Reading a nanobody interface with a Bacillus DUF2187 protein

The starting design is a 126-residue nanobody that sits with all three of its binding loops (CDR1, CDR2 and CDR3) against a DUF2187 domain-containing protein from Bacillus. Every structure and every effect on binding described here is a computed prediction, not a measurement.

Target sequence: MQAKIGETIVFERDGMEITGIVIKKYERSILIEIVTVMGGDFPYDRTVVNHKKYRLCIDKNKWETFYV

Starting nanobody: QVQLVESGGGLVQAGDSLRLSCAASGRTFGEGPMGWFRQALGKEREFVAVISWSAIFTYYTDSVKGRFTISRDNAKNTVYLQMNSLKPEDTAVYYCARRAPGKAGYFYSESAYAYWGQGTQVTVSS

Predicted starting complex, target first:
């Protein structure tokens, strides 16, 4: 399923793992607000991601494991 | 250049509430997440809460969930931390911080934040 507005997604780009919040949906993509960047320097606060290129972040249990 | 100024700290009794404010002065550098960290005497600074620019995403450290609420007013370039049911363990200097593009790190890590305020003291007596 496609991500909904308010959901958190993760995708990879140029060797970086990037997590963001969906703020708008388009037919083939989403606009996200960036929260976390790992593995590099991503010079934007927002970006567009094709629906085929991201996955939903798993619920709080995965976030807790990931953060701790 | 961005300057962050915290206010609203003070001395209160356990069970009281306080509201901290963090005002950005000067021009905002990007439109990104803002967070609160705190440092108790003799301890490392720790993550408290974060809010995304759109306010859609918020996250809290476990010890404050249900008691603290982060919010923001983007028209005023201000972030707030409403602290309810305060405990002596909440005693610390509270810092606000601003993520900027190009910073790597998770939102709970200090390394993700480019700009920091001077801090405001919160002291909770029993």
């Amino acid at each position: 399923m496609q991500a909904k507005i308010g959901e958190t997604i993760v995708f990879e780009r140029d060797g970086m793992e990037i997590t963001g919040i969906v703020i708008k949906k388009y037919e083939r993509s989403i606009l996200i607000e960036i929260v976390t960047v790992m593995g590099g320097d991503f010079p934007y606060d927002r970006t567009v991601v094709n629906h085929k290129k991201y996955r939903l972040c798993i619920d709080k249990n995965k976030w807790e494991t990931f953060y701790v | 250049q961005v300057q962050l100024v915290e206010s609203g700290g003070g001395l209160v009794q356990a069970g009281d509430s306080l509201r901290l404010s963090c005002a950005a002065s000067g021009r905002t550098f990007g439109e990104g997440p803002m967070g609160w960290f705190r440092q108790a005497l003799g301890k490392e600074r720790e993550f408290v809460a974060v809010i995304s620019w759109s306010a859609i995403f918020t996250y809290y450290t476990d010890s404050v969930k249900g008691r603290f609420t982060i919010s923001r007013d983007n028209a005023k370039n201000t972030v707030y931390l409403q602290m309810n049911s305060l405990k002596p363990e909440d005693t610390a200097v509270y810092y606000c911080a601003r993520r900027a593009p190009g910073k790597a790190g998770y939102f709970y890590s200090e390394s993700a934040y480019a700009y920091w305020g001077q801090g405001t003291q919160v002291t909770v007596s029993s």

Residues are numbered sequentially along each chain, not by an antibody scheme, and belong to the nanobody unless marked as the target's. In CDR1, Glu31 forms a salt bridge with target Arg46 and a backbone hydrogen bond to target Asp45. In CDR2, Trp53 and Ser54 hydrogen-bond to target Glu33, while Ile56 and Phe57 cover a nonpolar patch of target Gly6, Ile21 and Val35. In CDR3, Gly102 and Gly105 pair with the target backbone, and Tyr106, Phe107 and Tyr108 add an aromatic surface.

Variant 1 combines p.Ser52Arg, p.Phe57Ile and p.Tyr108Asp, and is predicted to destabilize the complex. Ser52 only grazes target Glu33, but Phe57 covers target Ile21 and Val35, and Tyr108 lies against target Tyr67. The variant has no reliable pose, so the cost of removing both rings is only an inference.

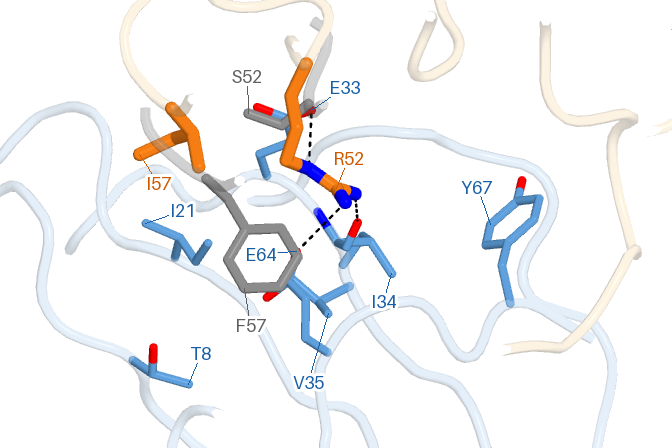
Mutations p.Ser52Arg and p.Phe57Ile near target Ile21, Glu33 and Val35, with old side chains gray, new ones orange and target residues blue. Each close-up shows one of several predicted models, with close polar atoms joined by dashes; the text follows the consensus of the predictions, so the two can differ.

With p.Glu31Arg, p.Phe57Lys and p.Phe107Ala in variant 2, the modelled interface deteriorates. The new contacts are uncertain, but arginine could repel target Arg46 where glutamate attracts it, and the other mutations strip nonpolar cover from target Val35.

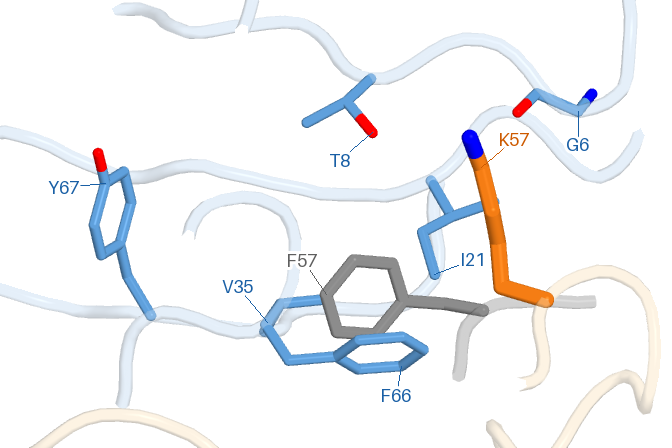
Mutation p.Phe57Lys beside target Ile21 and Val35.

Variant 3 carries p.Pro101Phe alone, which is predicted to destabilize the complex. In CDR3, Pro101 nestles against target Pro43, Tyr44 and Asp45. No dependable placement emerges with phenylalanine, whose ring may be too large for so close an approach to this target loop.

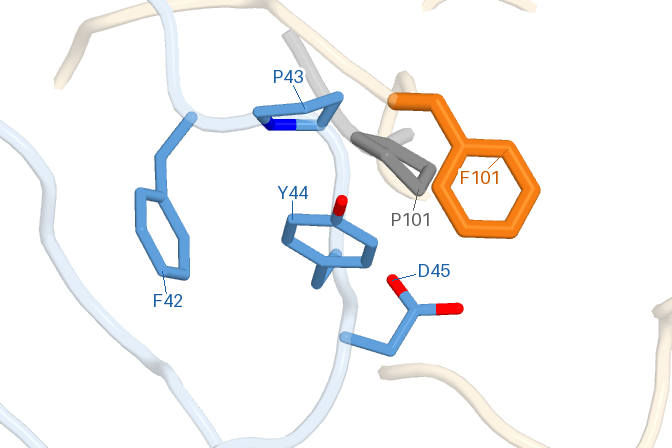
Mutation p.Pro101Phe with target Phe42, Pro43, Tyr44 and Asp45.

Variant 4 brings p.Gly30Lys, p.Glu31Trp and p.Tyr106Leu, and the modelled interface deteriorates. Gly30 hardly reaches the target, but tryptophan cannot keep Glu31's salt bridge, and leucine offers less surface than Tyr106 spreads over target Thr36, Met38 and Phe66. Either loss could matter, though the new arrangement is unresolved.

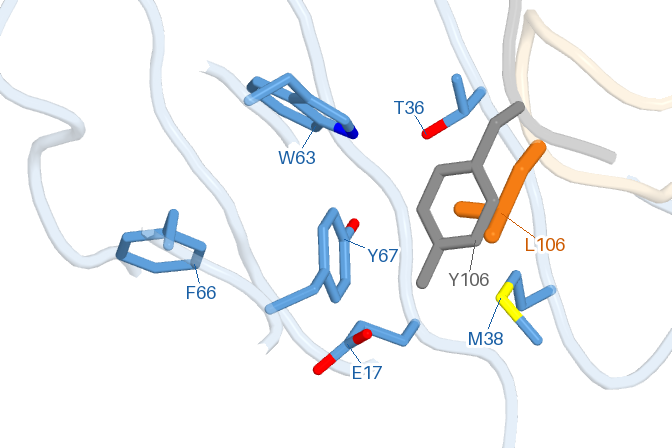
Mutation p.Tyr106Leu near target Thr36, Met38 and Phe66.

Variant 5 carries p.Phe107Pro alone, which is predicted to stabilize the complex. Proline keeps phenylalanine's contacts with target Val35 and Trp63. Elsewhere CDR3 gives up packing on target Pro43, Phe66 and Tyr67, but gains hydrogen bonds: Arg99 to the backbone of target Val35, Gly102 to that of target Tyr44, and the Ala104 backbone to target Asp41. Proline restricts backbone rotation, so it may hold the loop in a shape suited to these bonds. This variant becomes the current lead.

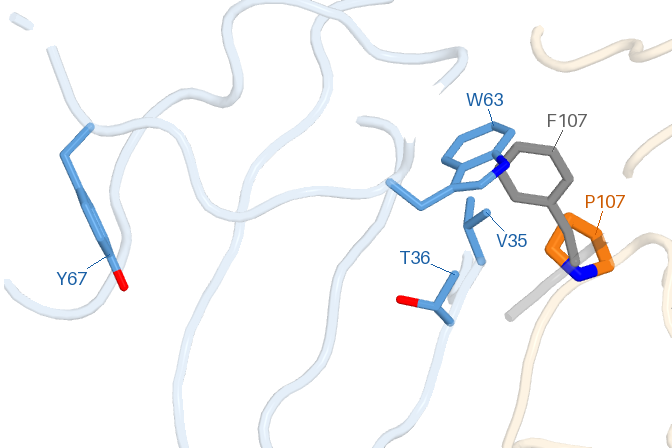
Mutation p.Phe107Pro beside target Val35 and Trp63.

In variant 6, p.Ile56Asn, p.Gly105Val and p.Tyr106Arg make the modelled interface deteriorate sharply, leaving no trustworthy pose. In the current lead, Ile56 touches target Ile21 and Ile23, and Tyr106 touches target Thr36, Met38 and Trp63. Polar replacements probably suit these surfaces poorly, and valine may crowd Gly105's backbone pairing with target Val37.

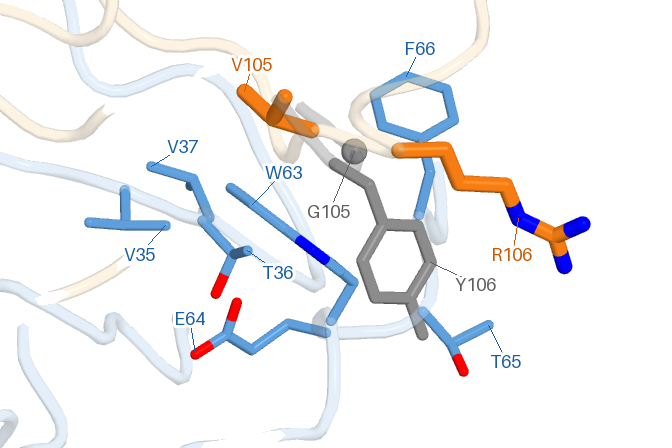
Mutations p.Tyr106Arg and p.Gly105Val near target Thr36, Val37 and Trp63.

Variant 7, p.Ala104Val, is predicted to destabilize the complex greatly. Ala104 bonds to target Asp41 through its backbone, which valine could in principle also do. Yet the variant cannot be placed with confidence, suggesting that this part of CDR3 accommodates a branched side chain poorly.

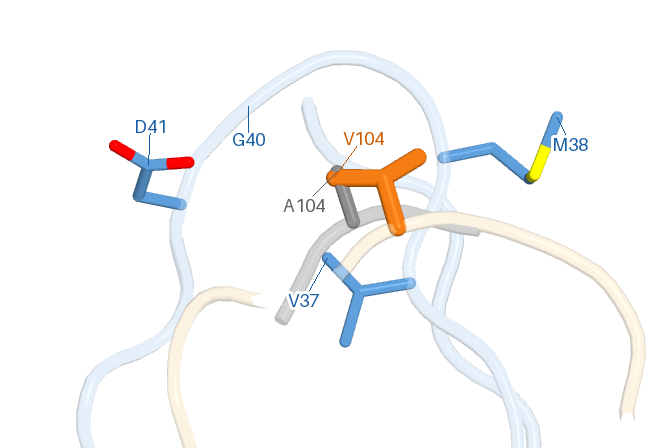
Mutation p.Ala104Val with target Val37, Met38, Gly40 and Asp41.

Variant 8 joins p.Tyr59Gln, p.Lys103Glu and p.Tyr108Arg, and the modelled interface deteriorates severely. Both tyrosines rest on target Trp63 in the current lead, while Lys103 brushes target Asp41. The new geometry is unclear, but lost aromatic packing and repulsion between acids are plausible causes.

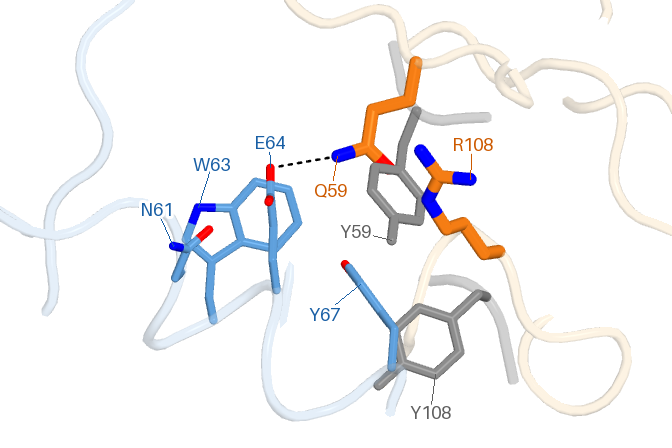
Mutations p.Tyr59Gln and p.Tyr108Arg around target Trp63.

Together, p.Phe57Gln, p.Arg98Pro and p.Tyr106Asp in variant 9 are predicted to destabilize the complex strongly. They remove two rings that touch target Trp63, along with Arg98's salt bridge to target Asp45. No credible pose results, and the three effects cannot be separated.

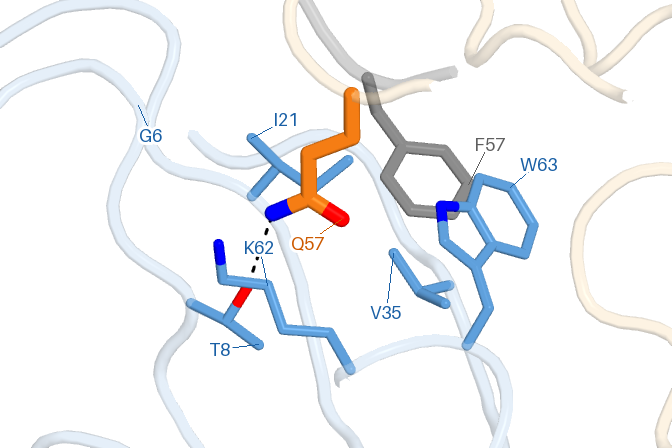
Mutation p.Phe57Gln near target Ile21, Val35 and Trp63.

With p.Pro33Leu, p.Ile56Leu and p.Pro101Gly in variant 10, the modelled interface improves. Leu33 in CDR1 only skims the target, and Leu56 keeps isoleucine's contacts with target Ile21 and Ile23. Gly101 trades proline's packing for a backbone hydrogen bond to target Asp45, perhaps helped by glycine's flexibility and the amide hydrogen that proline lacks. Arg99 and Tyr106 also gain bonds to the target backbone, at Ile34 and Tyr67 respectively. No single mutation can take the credit, and all three pass into the current lead.

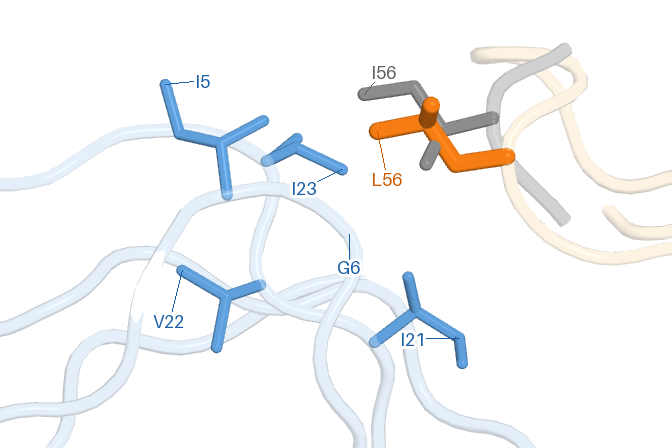
Mutation p.Ile56Leu beside target Ile21 and Ile23.

Variant 11 introduces p.Gly101Val, p.Lys103Arg and p.Ala104Val, and the modelled interface deteriorates markedly. Val101 lies against target Pro43 and Tyr44 but loses the bond to target Asp45. Target Asp41 loses both its salt bridge with Lys103 and its bond with Ala104, and Gly102 parts from target Tyr44. Added nonpolar contact seems a poor exchange for this polar network, although p.Ala104Val, given variant 7, might explain much of the loss.

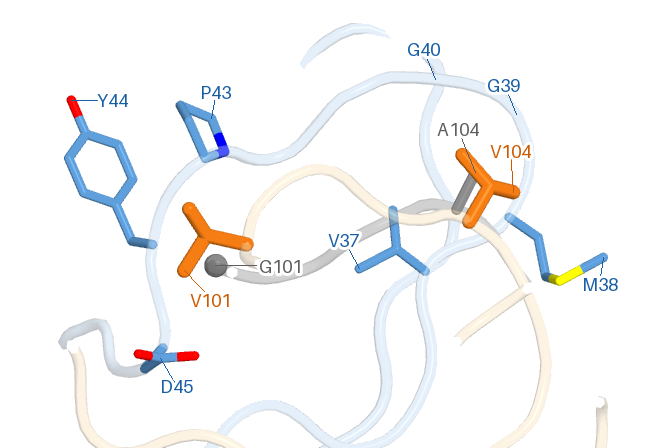
Mutations p.Gly101Val and p.Ala104Val near target Gly40, Pro43, Tyr44 and Asp45.

For variant 12, with p.Gly32Val, p.Leu56Val and p.Tyr106Phe, the prediction is a greatly destabilized complex of uncertain geometry. In the current lead, Tyr106 hydrogen-bonds to the backbone of target Tyr67 and Val68, so its missing hydroxyl may matter. Valine also shortens position 56 and adds bulk at position 32, near target Asp45.

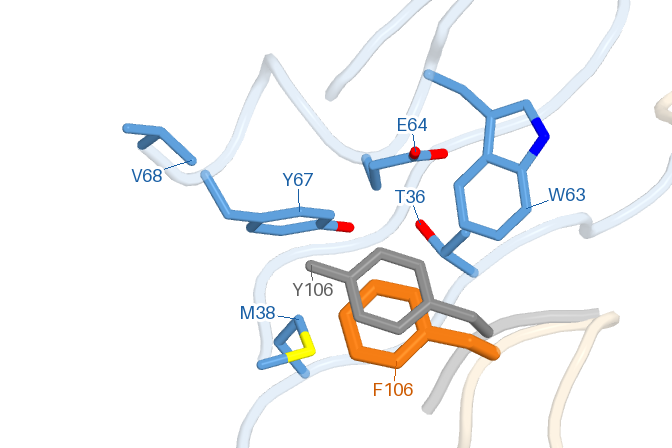
Mutation p.Tyr106Phe with target Met38, Trp63, Tyr67 and Val68.

Variant 13 combines p.Glu31Asn, p.Lys103Tyr and p.Tyr106Leu, and the modelled interface deteriorates steeply. Asn31 still touches target Arg46, but Tyr103 makes no lasting contact where lysine pairs with target Asp41. Of tyrosine's partners, Leu106 keeps only target Trp63. Gly102 and Ala104 also lose backbone bonds, suggesting that the neighbouring side chains help seat CDR3.

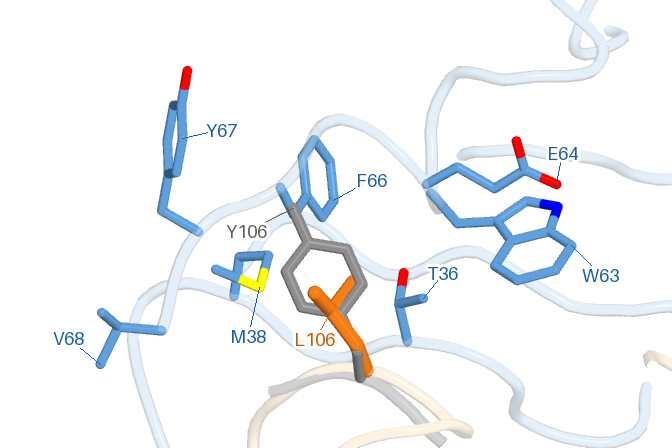
Mutation p.Tyr106Leu near target Met38, Trp63 and Tyr67.

Variant 14 combines p.Trp53Phe, p.Glu110Ala and p.Ala112Val, and is predicted to stabilize the complex. Phe53 keeps the backbone bond to target Glu33 but loses tryptophan's packing on target Arg46, and Tyr106 no longer lies against target Tyr67. CDR3 positions 110 and 112 have no persistent target contact before or after. The contacts therefore do not explain the gain. All three mutations join the current lead.

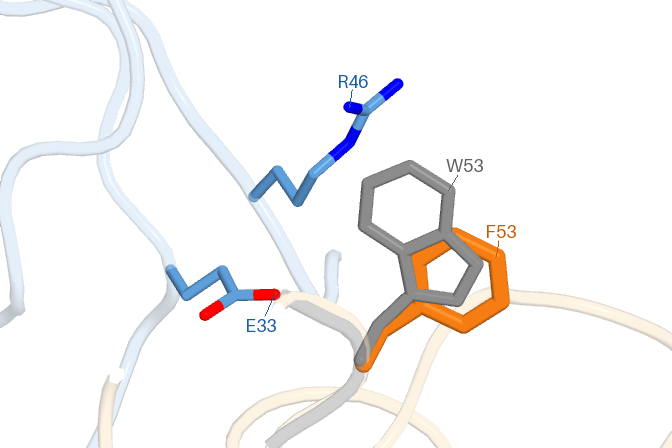
Mutation p.Trp53Phe with target Glu33 and Arg46.

In variant 15, p.Ser109Gln leaves the modelled interface essentially unchanged. Neither polar side chain engages the target consistently from this CDR3 position, and the current lead keeps serine.

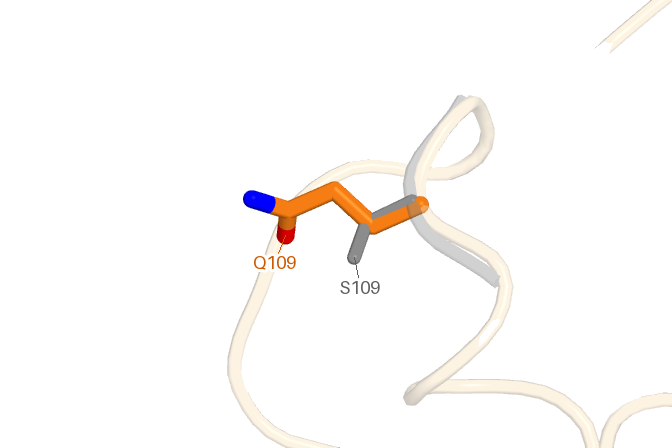
Mutation p.Ser109Gln, with no target residue close enough to draw.

Variant 16, carrying p.Leu56Arg, p.Phe57Pro and p.Tyr106Arg, is predicted to destabilize the complex severely. It has no settled pose, but arginines are probably costly to bury against target Ile21, Ile23 and Met38. Proline also removes the ring spanning target Ile21, Val35 and Trp63.

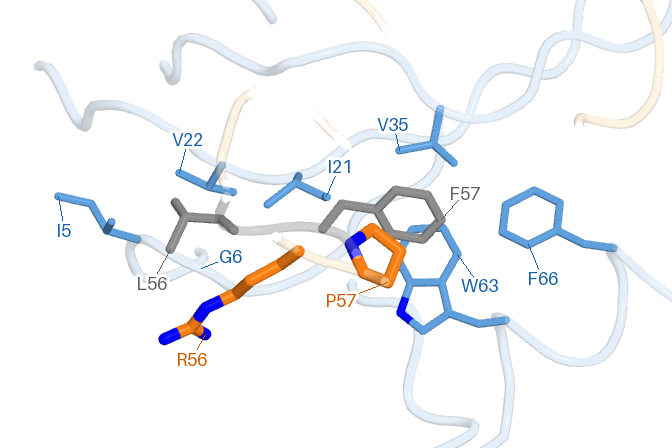
Mutations p.Phe57Pro and p.Leu56Arg near target Ile21, Val35 and Trp63.

With p.Gly32Ser, p.Leu56Trp and p.Pro107Lys in variant 17, the modelled interface deteriorates greatly. The new contacts cannot be read reliably. Serine may disturb the backbone bond Gly32 now makes to target Asp45, tryptophan may overfill leucine's site, and lysine puts a flexible, charged chain where proline meets target Val35 and Trp63.

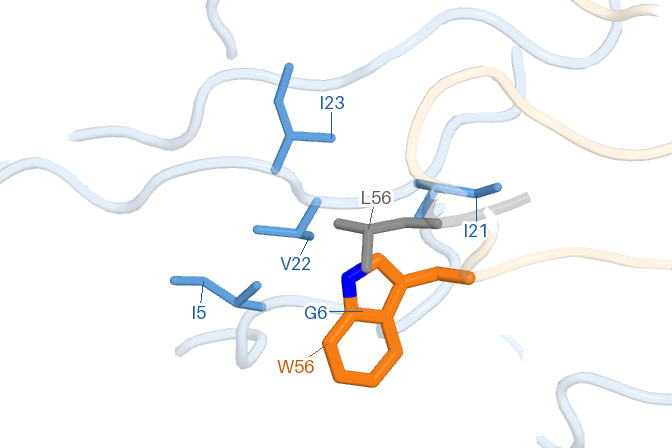
Mutation p.Leu56Trp beside target Ile21 and Ile23.

Variant 18, p.Ala55Gly, is predicted to leave the complex about as stable as before. Although it lies between contacting residues of CDR2, position 55 has no regular target partner in either form. Alanine stays.

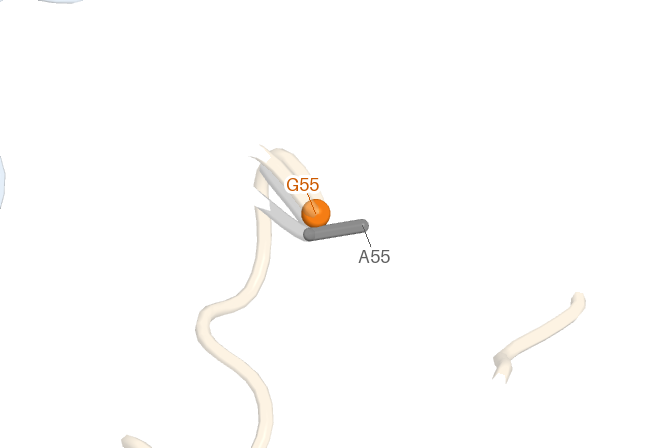
Mutation p.Ala55Gly, with no target residue near enough to show.

Variant 19 brings p.Glu31Gln, p.Tyr59His and p.Arg99Ile, and the modelled interface deteriorates sharply. Gln31 replaces the salt bridge to target Arg46 with a hydrogen bond and packing, and His59 still rests on target Trp63. Ile99 cannot reproduce arginine's bonds to the backbone of target Ile34 and Val35, and Gly101, Gly102 and Lys103 each lose contact as well. Arg99 may therefore brace CDR3, though this variant does not isolate it.

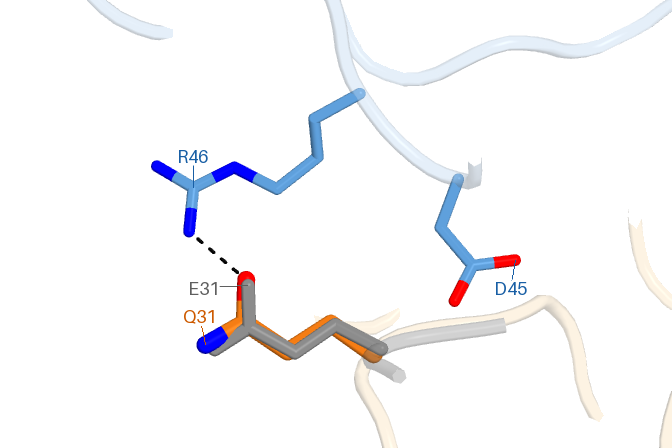
Mutation p.Glu31Gln with target Asp45 and Arg46.

The best design overall is variant 14, whose modelled interface is confident and greatly improved over the start. It carries p.Pro33Leu, p.Trp53Phe, p.Ile56Leu, p.Pro101Gly, p.Phe107Pro, p.Glu110Ala and p.Ala112Val.

Final nanobody: QVQLVESGGGLVQAGDSLRLSCAASGRTFGEGLMGWFRQALGKEREFVAVISFSALFTYYTDSVKGRFTISRDNAKNTVYLQMNSLKPEDTAVYYCARRAGGKAGYPYSASVYAYWGQGTQVTVSS

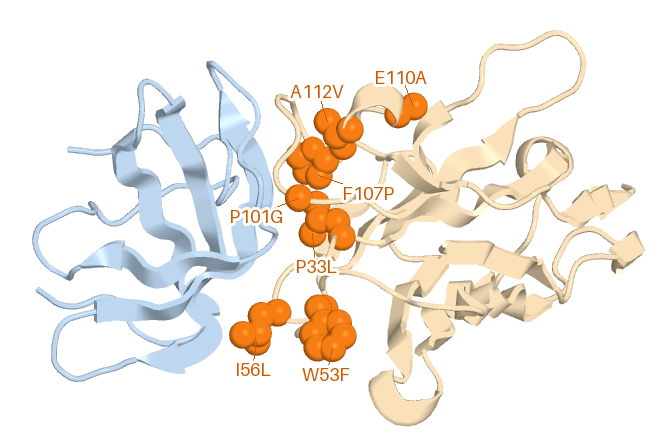
The whole final complex, with the target pale blue, the nanobody pale orange and side chains that differ from the start as orange spheres.

Against this target, the predictions favor a CDR3 that lies close enough to hydrogen-bond through its backbone along target Val37 to Asp45. That suggests small residues at 101, 102, 104 and 105, followed by proline at 107, the only improvement traced to a single mutation. They also favor nonpolar cover: a medium aliphatic residue at 56 for target Ile21 and Ile23, and aromatic rings at 57, 59, 106 and 108 around target Trp63 and the nearby strands. Polar partners complete the fit, with Glu31 facing target Arg46, Lys103 facing target Asp41, Ser52 and Ser54 bonding to target Glu33, and Arg99 reaching the target backbone.

The predictions argue against phenylalanine at 101 and valine at 104, each tested alone. Less certainly, because the evidence comes from combined mutations, they argue against charge on the nonpolar patches, replacing Tyr106, and removing the charged side chains at 31, 99 and 103.